Nanobody variants against a BrnT family toxin

The target was a BrnT family toxin from Pseudomonadota.

Target sequence: MKDEANKAKHGLPLDLGSEVFDGPFIEEQDDRKDYGETRFVATGPVASLADRICVVVYTWRDAKRRLISFRKANDEEIARYRNSHP

Starting nanobody sequence: QVQLQESGGGLVQPGGSLRLSCAASGFTISNYHMYWVRQAPEKGLEWVSTIQANGGSKYYKDSVKGRFTVSRDNAKNTLYLQMNSLKPEDAAQYYCARDGPREEGPGDRLYRGQGTQVTVSS

In silico complex, binder last:
């Protein structure tokens, strides 16, 4: 489990990021680097955090999402989400 | 009820083409991110392609880029996968999928149909 690394870096357990996919979310492919795998950055509300807009990075493994990192969205990311969901 | 029904699979020679269809009911397909996934015998499920909701972008697994094209027809509520230049490693049961409720378990977040078989033989 990678929760300790994500807690150390972002103050949140990694597994909580799975809640982004329970509701509406936007996503983009993360192609800033060659990671050796296809990565996505998804942004959406997290119910366990009072619907706070958050960001999760993931890759597909065995048709399941393997979470890489999870954090709260900054102001620009929140604005992008809200503009796509009026 | 959400339902997905795949069709269009079959037997083709290497280098051949197939077009898979996915008829959706119980939801409006353009409002959801839709996926194609596949499973070869004795292997796990593998993500192949994404088409994003509301006219968004299309994404592909690297090994199929340039050969496969995902699309949808909103009037027919149908998702498509055009597969060209097929290779033996593309042989698999193909499923279209949509994100499902979390209550179905971590590994079963995707609503999928029963799939359609693609066989590539020399």
């Amino acid at each position: 489990m990678k929760d300790e690394a994500n807690k150390a870096k972002h103050g949140l357990p990694l597994d909580l990021g799975s809640e982004v996919f329970d509701g509406p979310f936007i996503e983009e492919q993360d192609d800033r680097k060659d990671y050796g795998e296809t990565r996505f950055v998804a942004t959406g509300p997290v119910a366990s955090l009072a619907d706070r807009i958050c960001v999760v990075v993931y890759t597909w493994r065995d048709a399941k999402r393997r979470l890489i990192s999870f954090r709260k969205a900054n102001d620009e990311e929140i604005a992008r989400y809200r503009n796509s969901h009026p | 009820q959400v339902q997905l029904q795949e069709s269009g699979g079959g037997l083709v020679q290497p280098g051949g083409s197939l077009r898979l269809s996915c008829a959706a009911s119980g939801f409006t397909i353009s409002n959801y991110h839709m996926y194609w996934v596949r499973q070869a015998p004795e292997k796990g499920l593998e993500w192949v392609s994404t088409i994003q909701a509301n006219g968004g972008s299309k994404y592909y697994k690297d090994s199929v880029k340039g050969r496969f094209t995902v699309s949808r027809d909103n009037a027919k509520n149908t998702l498509y996968l055009q597969m060209n230049s097929l290779k033996p490693e593309d042989a698999a049961q193909y499923y279209c999928a949509r994100d499902g409720p979390r209550e179905e378990g971590p590994g079963d977040r995707l609503y999928r149909g029963q799939g359609t078989q693609v066989t590539v033989s020399s």

Every structure and binding outcome here was predicted by computation, and none was measured.

The first design, p.Arg109Glu in CDR3 (numbered sequentially along the chain), was a poorer predicted binder than the starting template. Arg109 had formed a salt bridge with target Asp22, and the variant had no reliable pose. Bringing two carboxylates together was a plausible cause.

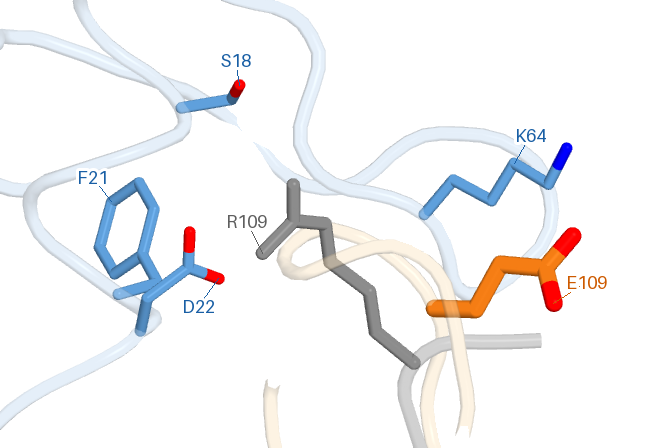
The p.Arg109Glu site, with the old side chain gray, the new one orange, and target Ser18, Phe21, Asp22 and Lys64 blue. Throughout, dashed lines are the polar contacts of just the one model drawn; the text goes by what most predictions agree on, which may be fewer bonds.

Combining p.Gly100Pro, p.Arg102Pro and p.Arg109Glu impaired predicted binding. Gly100 had lacked a steady contact, but both arginines had paired with target Asp22, and Arg102 also with Glu19. The pose became uncertain, perhaps because CDR3 no longer complemented this acidic helix.

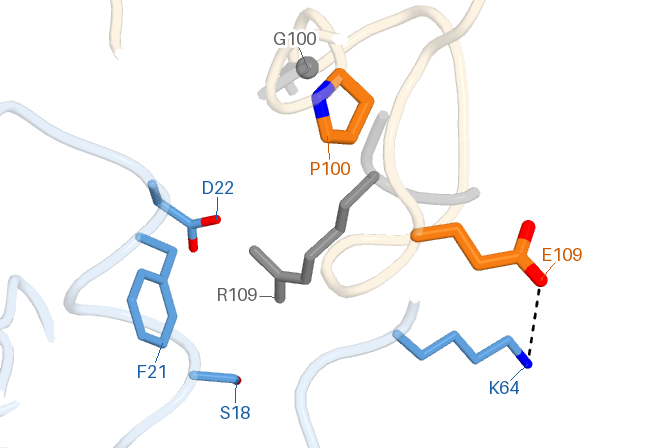
Replacements p.Arg109Glu and p.Gly100Pro, with target Ser18, Phe21, Asp22 and Lys64.

The design with p.Gly107Tyr and p.Arg109Asn was a poorer predicted binder. Gly107 had grazed target Lys64, and neutral asparagine could not reproduce the salt bridge to Asp22. Without a dependable pose, added bulk and lost charge both remained possible explanations.

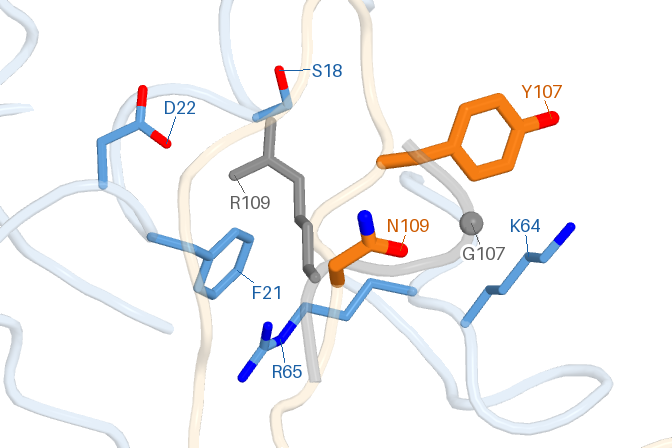
Replacements p.Gly107Tyr and p.Arg109Asn overlaid on the template pose, with target Asp22, Lys64 and Arg65.

Together, p.Tyr35Phe in CDR1 and p.Leu110His in CDR3 were predicted to impair binding. Tyr35 had packed against target Trp60 and hydrogen-bonded to Arg65, whereas Leu110 had only brushed Ala63. The new arrangement was unclear, but phenylalanine's lack of a hydroxyl may have mattered.

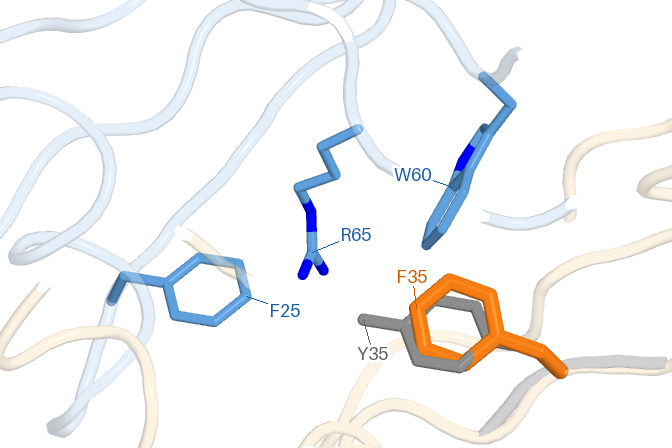
Replacement p.Tyr35Phe overlaid on the template pose, with target Phe25, Trp60 and Arg65.

Introducing p.Tyr59Phe, p.Gly107Thr and p.Arg109Ser gave a poorer predicted binder. Tyr59 in CDR2 had rested on target Gln29 and Phe40. Its ring survived, but CDR3 lost a flexible glycine and a charged partner for target Asp22. No trustworthy pose emerged to help separate these effects.

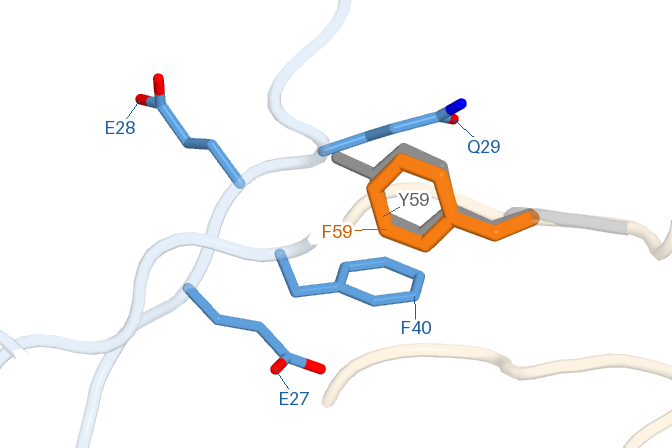
Replacement p.Tyr59Phe overlaid on the template pose, with target Glu27, Glu28, Gln29 and Phe40.

Pairing p.Ala53Pro in CDR2 with p.Gly100Leu in CDR3 gave a far better predicted binder, which became the template. Neither position contacted the target steadily, before or after. Elsewhere, binder Pro101 gained packing against target Asp22 and Arg102 gained a backbone hydrogen bond with it, while Arg109 lost its salt bridge. Both replacements restrict backbone freedom, so either may have favored a better-fitting loop shape.

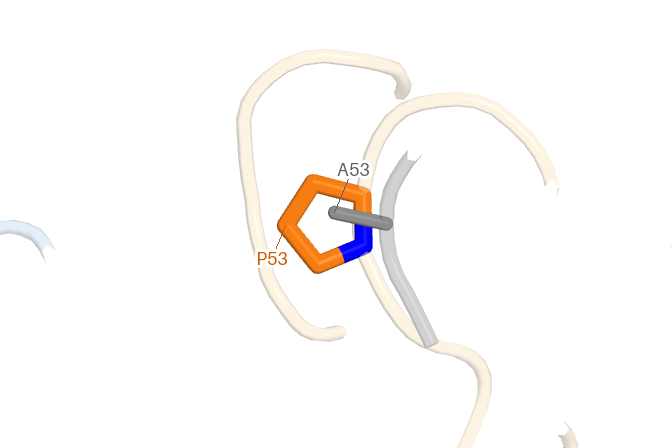
Replacement p.Ala53Pro, with no target residue near enough to draw.

On this template, p.His33Tyr with p.Arg102His greatly impaired predicted binding. His33 in CDR1 had lain against target Phe25, and Arg102 had formed a salt bridge with Glu19. The nanobody could not be placed reliably, possibly because tyrosine needed more room or because the shorter, mostly neutral histidine could not replace arginine.

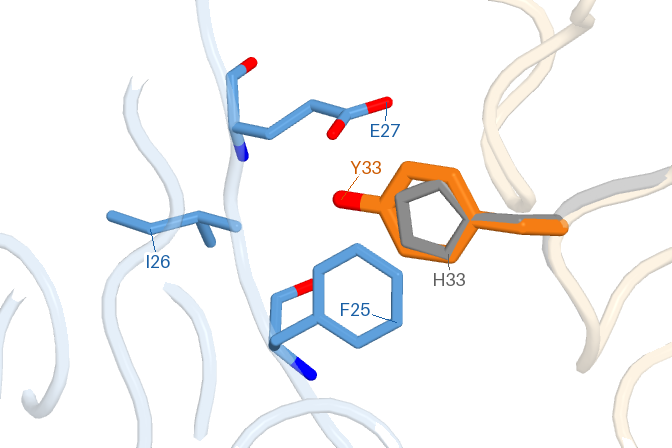
Replacement p.His33Tyr overlaid on the template pose, with target Phe25, Ile26 and Glu27.

The design carrying p.Thr50Arg, p.Tyr59Lys and p.Asp108Asn was a much poorer predicted binder. Tyr59 had covered target Glu28, Gln29 and Phe40, while Thr50 in CDR2 and Asp108 in CDR3 had made only glancing contacts. The pose was uncertain, but losing a flat ring, or crowding arginine beside target Trp60, could have spoiled the fit.

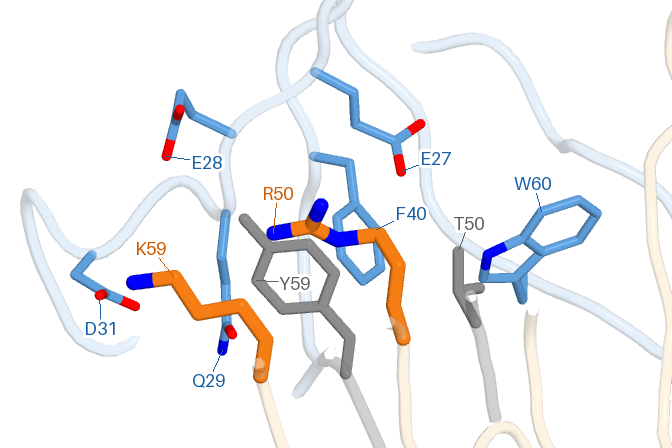
Replacements p.Tyr59Lys and p.Thr50Arg, with target Glu27, Gln29, Phe40 and Trp60.

In CDR1, p.His33Met plus p.Tyr35Gln was predicted to impair binding severely. This removed the rings that had met target Phe25 and Trp60 and left no credible pose. Flexible side chains were probably poor substitutes against that aromatic surface.

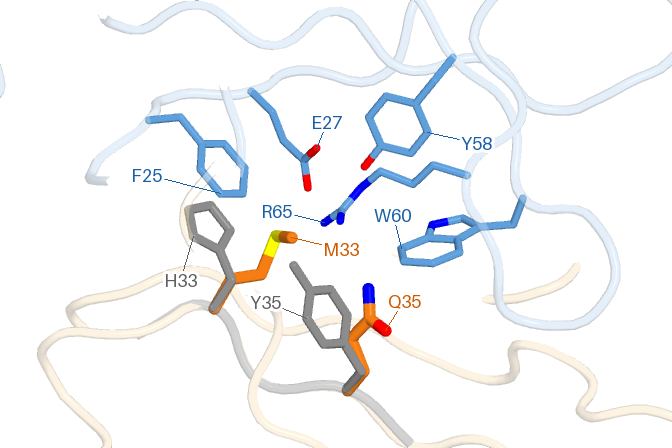
Replacements p.His33Met and p.Tyr35Gln overlaid on the template pose, with target Phe25, Trp60 and Arg65.

Alone, p.His33Met made a far poorer predicted binder. Changing the partner of target Phe25 was thus enough to unsettle the pose. Since methionine is hydrophobic, the site appeared to need something more specific, perhaps histidine's compact, polar ring.

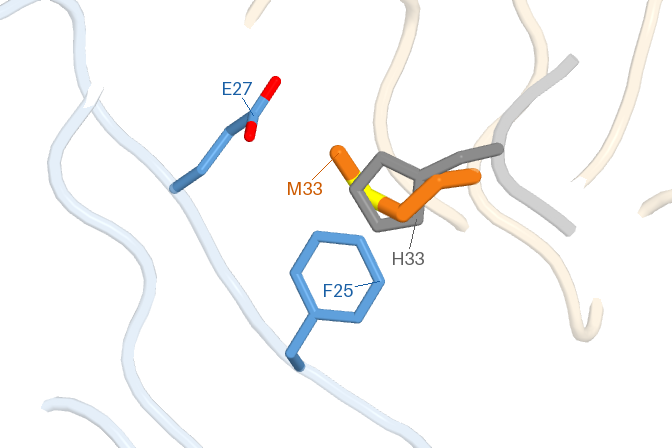
Replacement p.His33Met, with target Phe25 and Glu27.

With p.Tyr35Asn, p.Thr50Ala and p.Asp108Ile, predicted binding was greatly impaired. Binder Thr50 had just reached target Glu27 and Trp60, and Asp108 had skimmed Phe21 and Arg65. Losing Tyr35's packing and hydrogen bond seemed the likelier cause, although the replacements were not separated and the pose was doubtful.

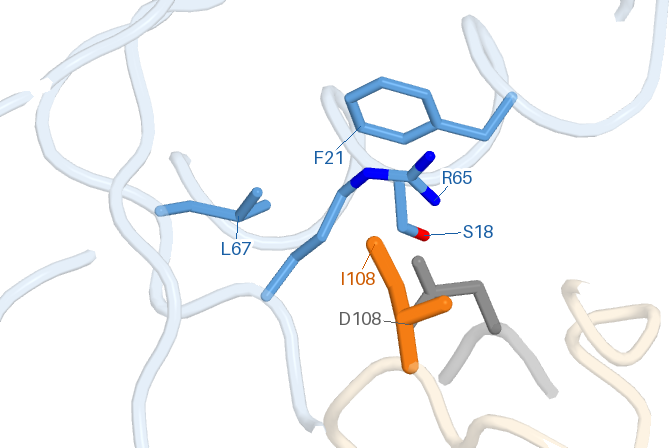
Replacement p.Asp108Ile, with target Ser18, Phe21, Arg65 and Leu67.

The next design, p.His33Trp with p.Asp108Tyr, was a much poorer predicted binder. It put larger rings at positions that had faced target Phe25 and Arg65, and yielded no convincing complex. As with Tyr33, aromatic character alone seemed insufficient to replace the binder's histidine, though both designs carried a second replacement.

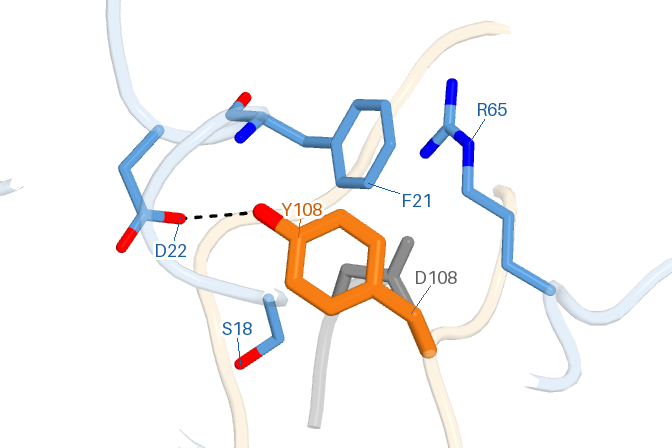
Replacement p.Asp108Tyr, with target Ser18, Phe21, Asp22 and Arg65.

The CDR1 replacement p.Ile29Phe was predicted to improve binding and joined the template. Neither side chain had a lasting target contact, and binder Pro101 lost its packing against target Asp22. The contacts did not explain the gain.

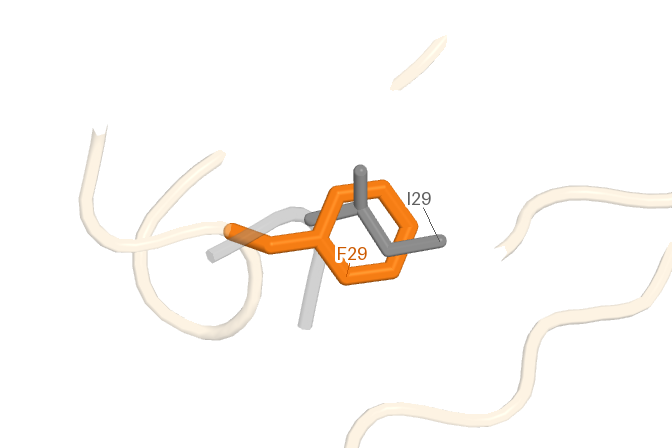
Replacement p.Ile29Phe, with no target residue within drawing range.

Changing CDR3 with p.Pro101Arg, p.Gly105Tyr and p.Arg109Leu produced a better predicted binder and the next template. Arg101 packed against target Asp22 and Gly23, where proline had made only slight contact. Leu109 reached target Trp60, whereas Arg109 had by then lacked a steady partner, and binder Leu110 lost its own packing there. Tyr105, like the glycine, held no steady contact.

Binder Pro106 also settled against target Ser18 and Glu19, and framework Asp62 gained a hydrogen bond to target Thr38. A basic side chain by the acidic helix and a hydrophobic one on tryptophan both made chemical sense, but no single replacement could be credited.

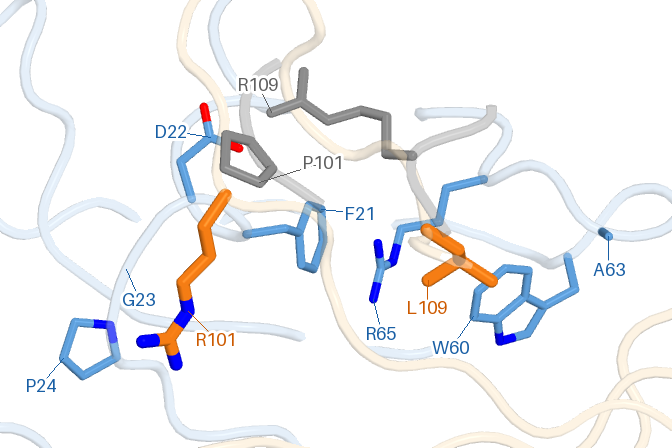
Replacements p.Pro101Arg and p.Arg109Leu, with target Asp22, Gly23 and Trp60.

Adding p.Pro106Met and p.Leu109Lys impaired predicted binding. Met106 merely grazed target Asp22 instead of lying against Ser18 and Glu19, and Lys109 gave up the Trp60 contact. Binder Gly107 lost its backbone hydrogen bonds to target Ser18 and Arg65. New contacts from binder Leu45 and Arg102 apparently did not compensate.

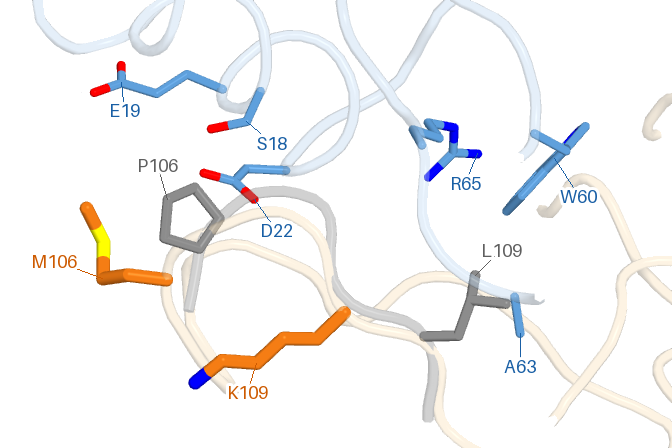
Replacements p.Pro106Met and p.Leu109Lys, with target Ser18, Glu19, Asp22 and Trp60.

By itself, p.Tyr59Asp gave a far poorer predicted binder. Tyrosine had hydrogen-bonded to the backbone of target Glu27 and packed across Glu28, Gln29 and Phe40. Aspartate kept only the Phe40 packing and brought negative charge close to Glu27, so lost coverage and repulsion probably both contributed. Binder Gly107 also lost its bond to target Ser18.

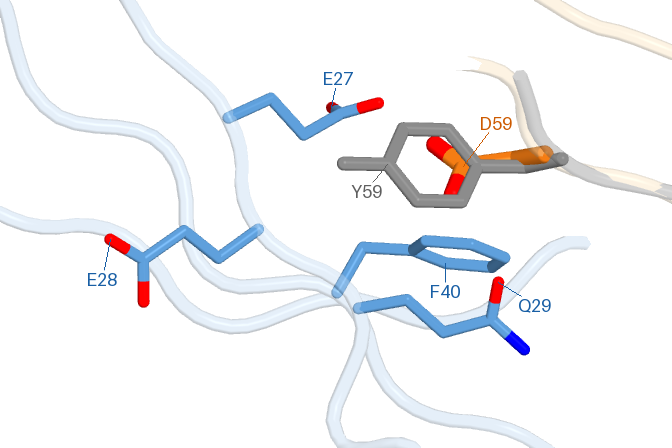
Replacement p.Tyr59Asp, with target Glu27, Glu28, Gln29 and Phe40.

The pair p.Tyr105Arg and p.Gly107Phe was predicted to impair binding sharply. Gly107's backbone had bonded to target Ser18, Asp22 and Arg65, whereas Phe107 had no steady partner, and binder Pro106 and Asp62 lost their contacts too. Arg105 and Arg102 gained salt bridges to target Asp22 and Glu19, respectively, and Leu110 returned to target Trp60. Close backbone fit therefore seemed worth more than extra charge pairing.

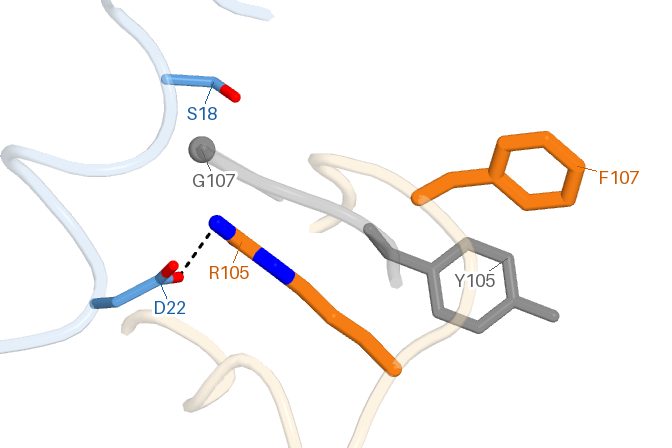
Replacements p.Gly107Phe and p.Tyr105Arg, with the template overlaid on the new pose beside target Ser18 and Asp22.

The design combining p.Asp99Asn, p.Arg101Pro and p.Pro106Ser was a much poorer predicted binder. It removed the charge behind Asp99's salt bridge to target Arg65, along with side chains that had packed along the target helix. No reliable pose remained, perhaps because several CDR3 supports went at once.

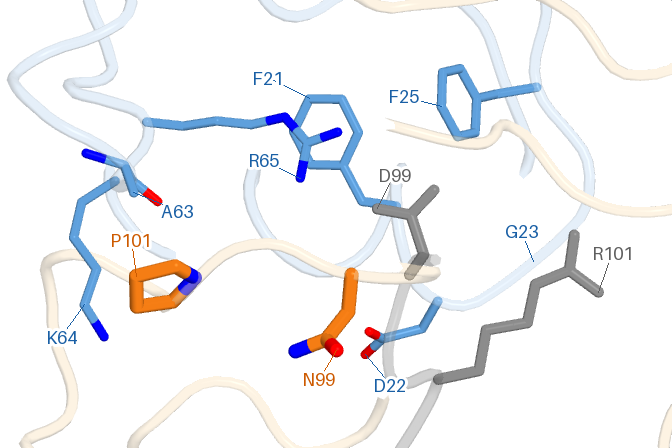
Replacements p.Arg101Pro and p.Asp99Asn overlaid on the template pose, with target Asp22, Gly23 and Arg65.

Together, p.Tyr35Asn, p.Arg101Asn and p.Leu109Val greatly impaired predicted binding. Tyr35 and Leu109 had both leaned on target Trp60, and Arg101 on Asp22 and Gly23. The shorter side chains may have fallen short of these partners, though the pose was too uncertain to tell.

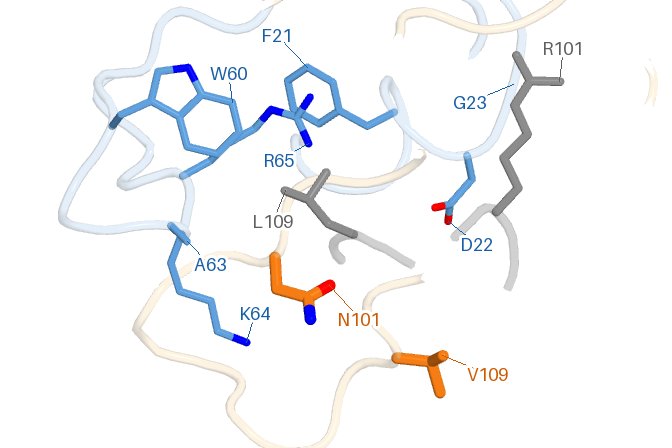
Replacements p.Arg101Asn and p.Leu109Val overlaid on the template pose, with target Asp22, Gly23 and Trp60.

The best design overall carried p.Ile29Phe, p.Ala53Pro, p.Gly100Leu, p.Pro101Arg, p.Gly105Tyr and p.Arg109Leu. It was a far better predicted binder than the start, with a confidently modeled interface.

Final sequence: QVQLQESGGGLVQPGGSLRLSCAASGFTFSNYHMYWVRQAPEKGLEWVSTIQPNGGSKYYKDSVKGRFTVSRDNAKNTLYLQMNSLKPEDAAQYYCARDLRREEYPGDLLYRGQGTQVTVSS

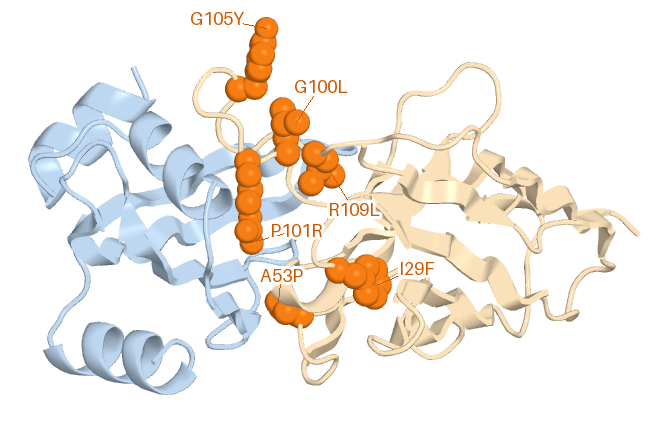
The whole final complex, with the target pale blue, the binder pale orange and side chains that differ from the start as orange spheres.

The predictions favored a binder with rings against the target's strands: His33 on Phe25, Tyr35 on Trp60 with a hydrogen bond to Arg65, and Tyr59 across Glu27 to Gln29 and Phe40. Framework Leu45 and Trp47 also made contacts but were never varied. In CDR3, they favored acidic Asp99 and Asp108 opposite target Arg65 and Lys64, Arg101 beside Asp22, hydrophobic Leu109 on Trp60, and Pro106 and Gly107 fitted closely to the target helix. Away from direct contact, they favored binder Phe29 and the pairing of Pro53 with Leu100.

The clearest things to avoid in the binder were methionine at 33 and an acid at 59. Combined replacements also argued against larger rings at 33, losing Tyr35, or putting a side chain on Gly107.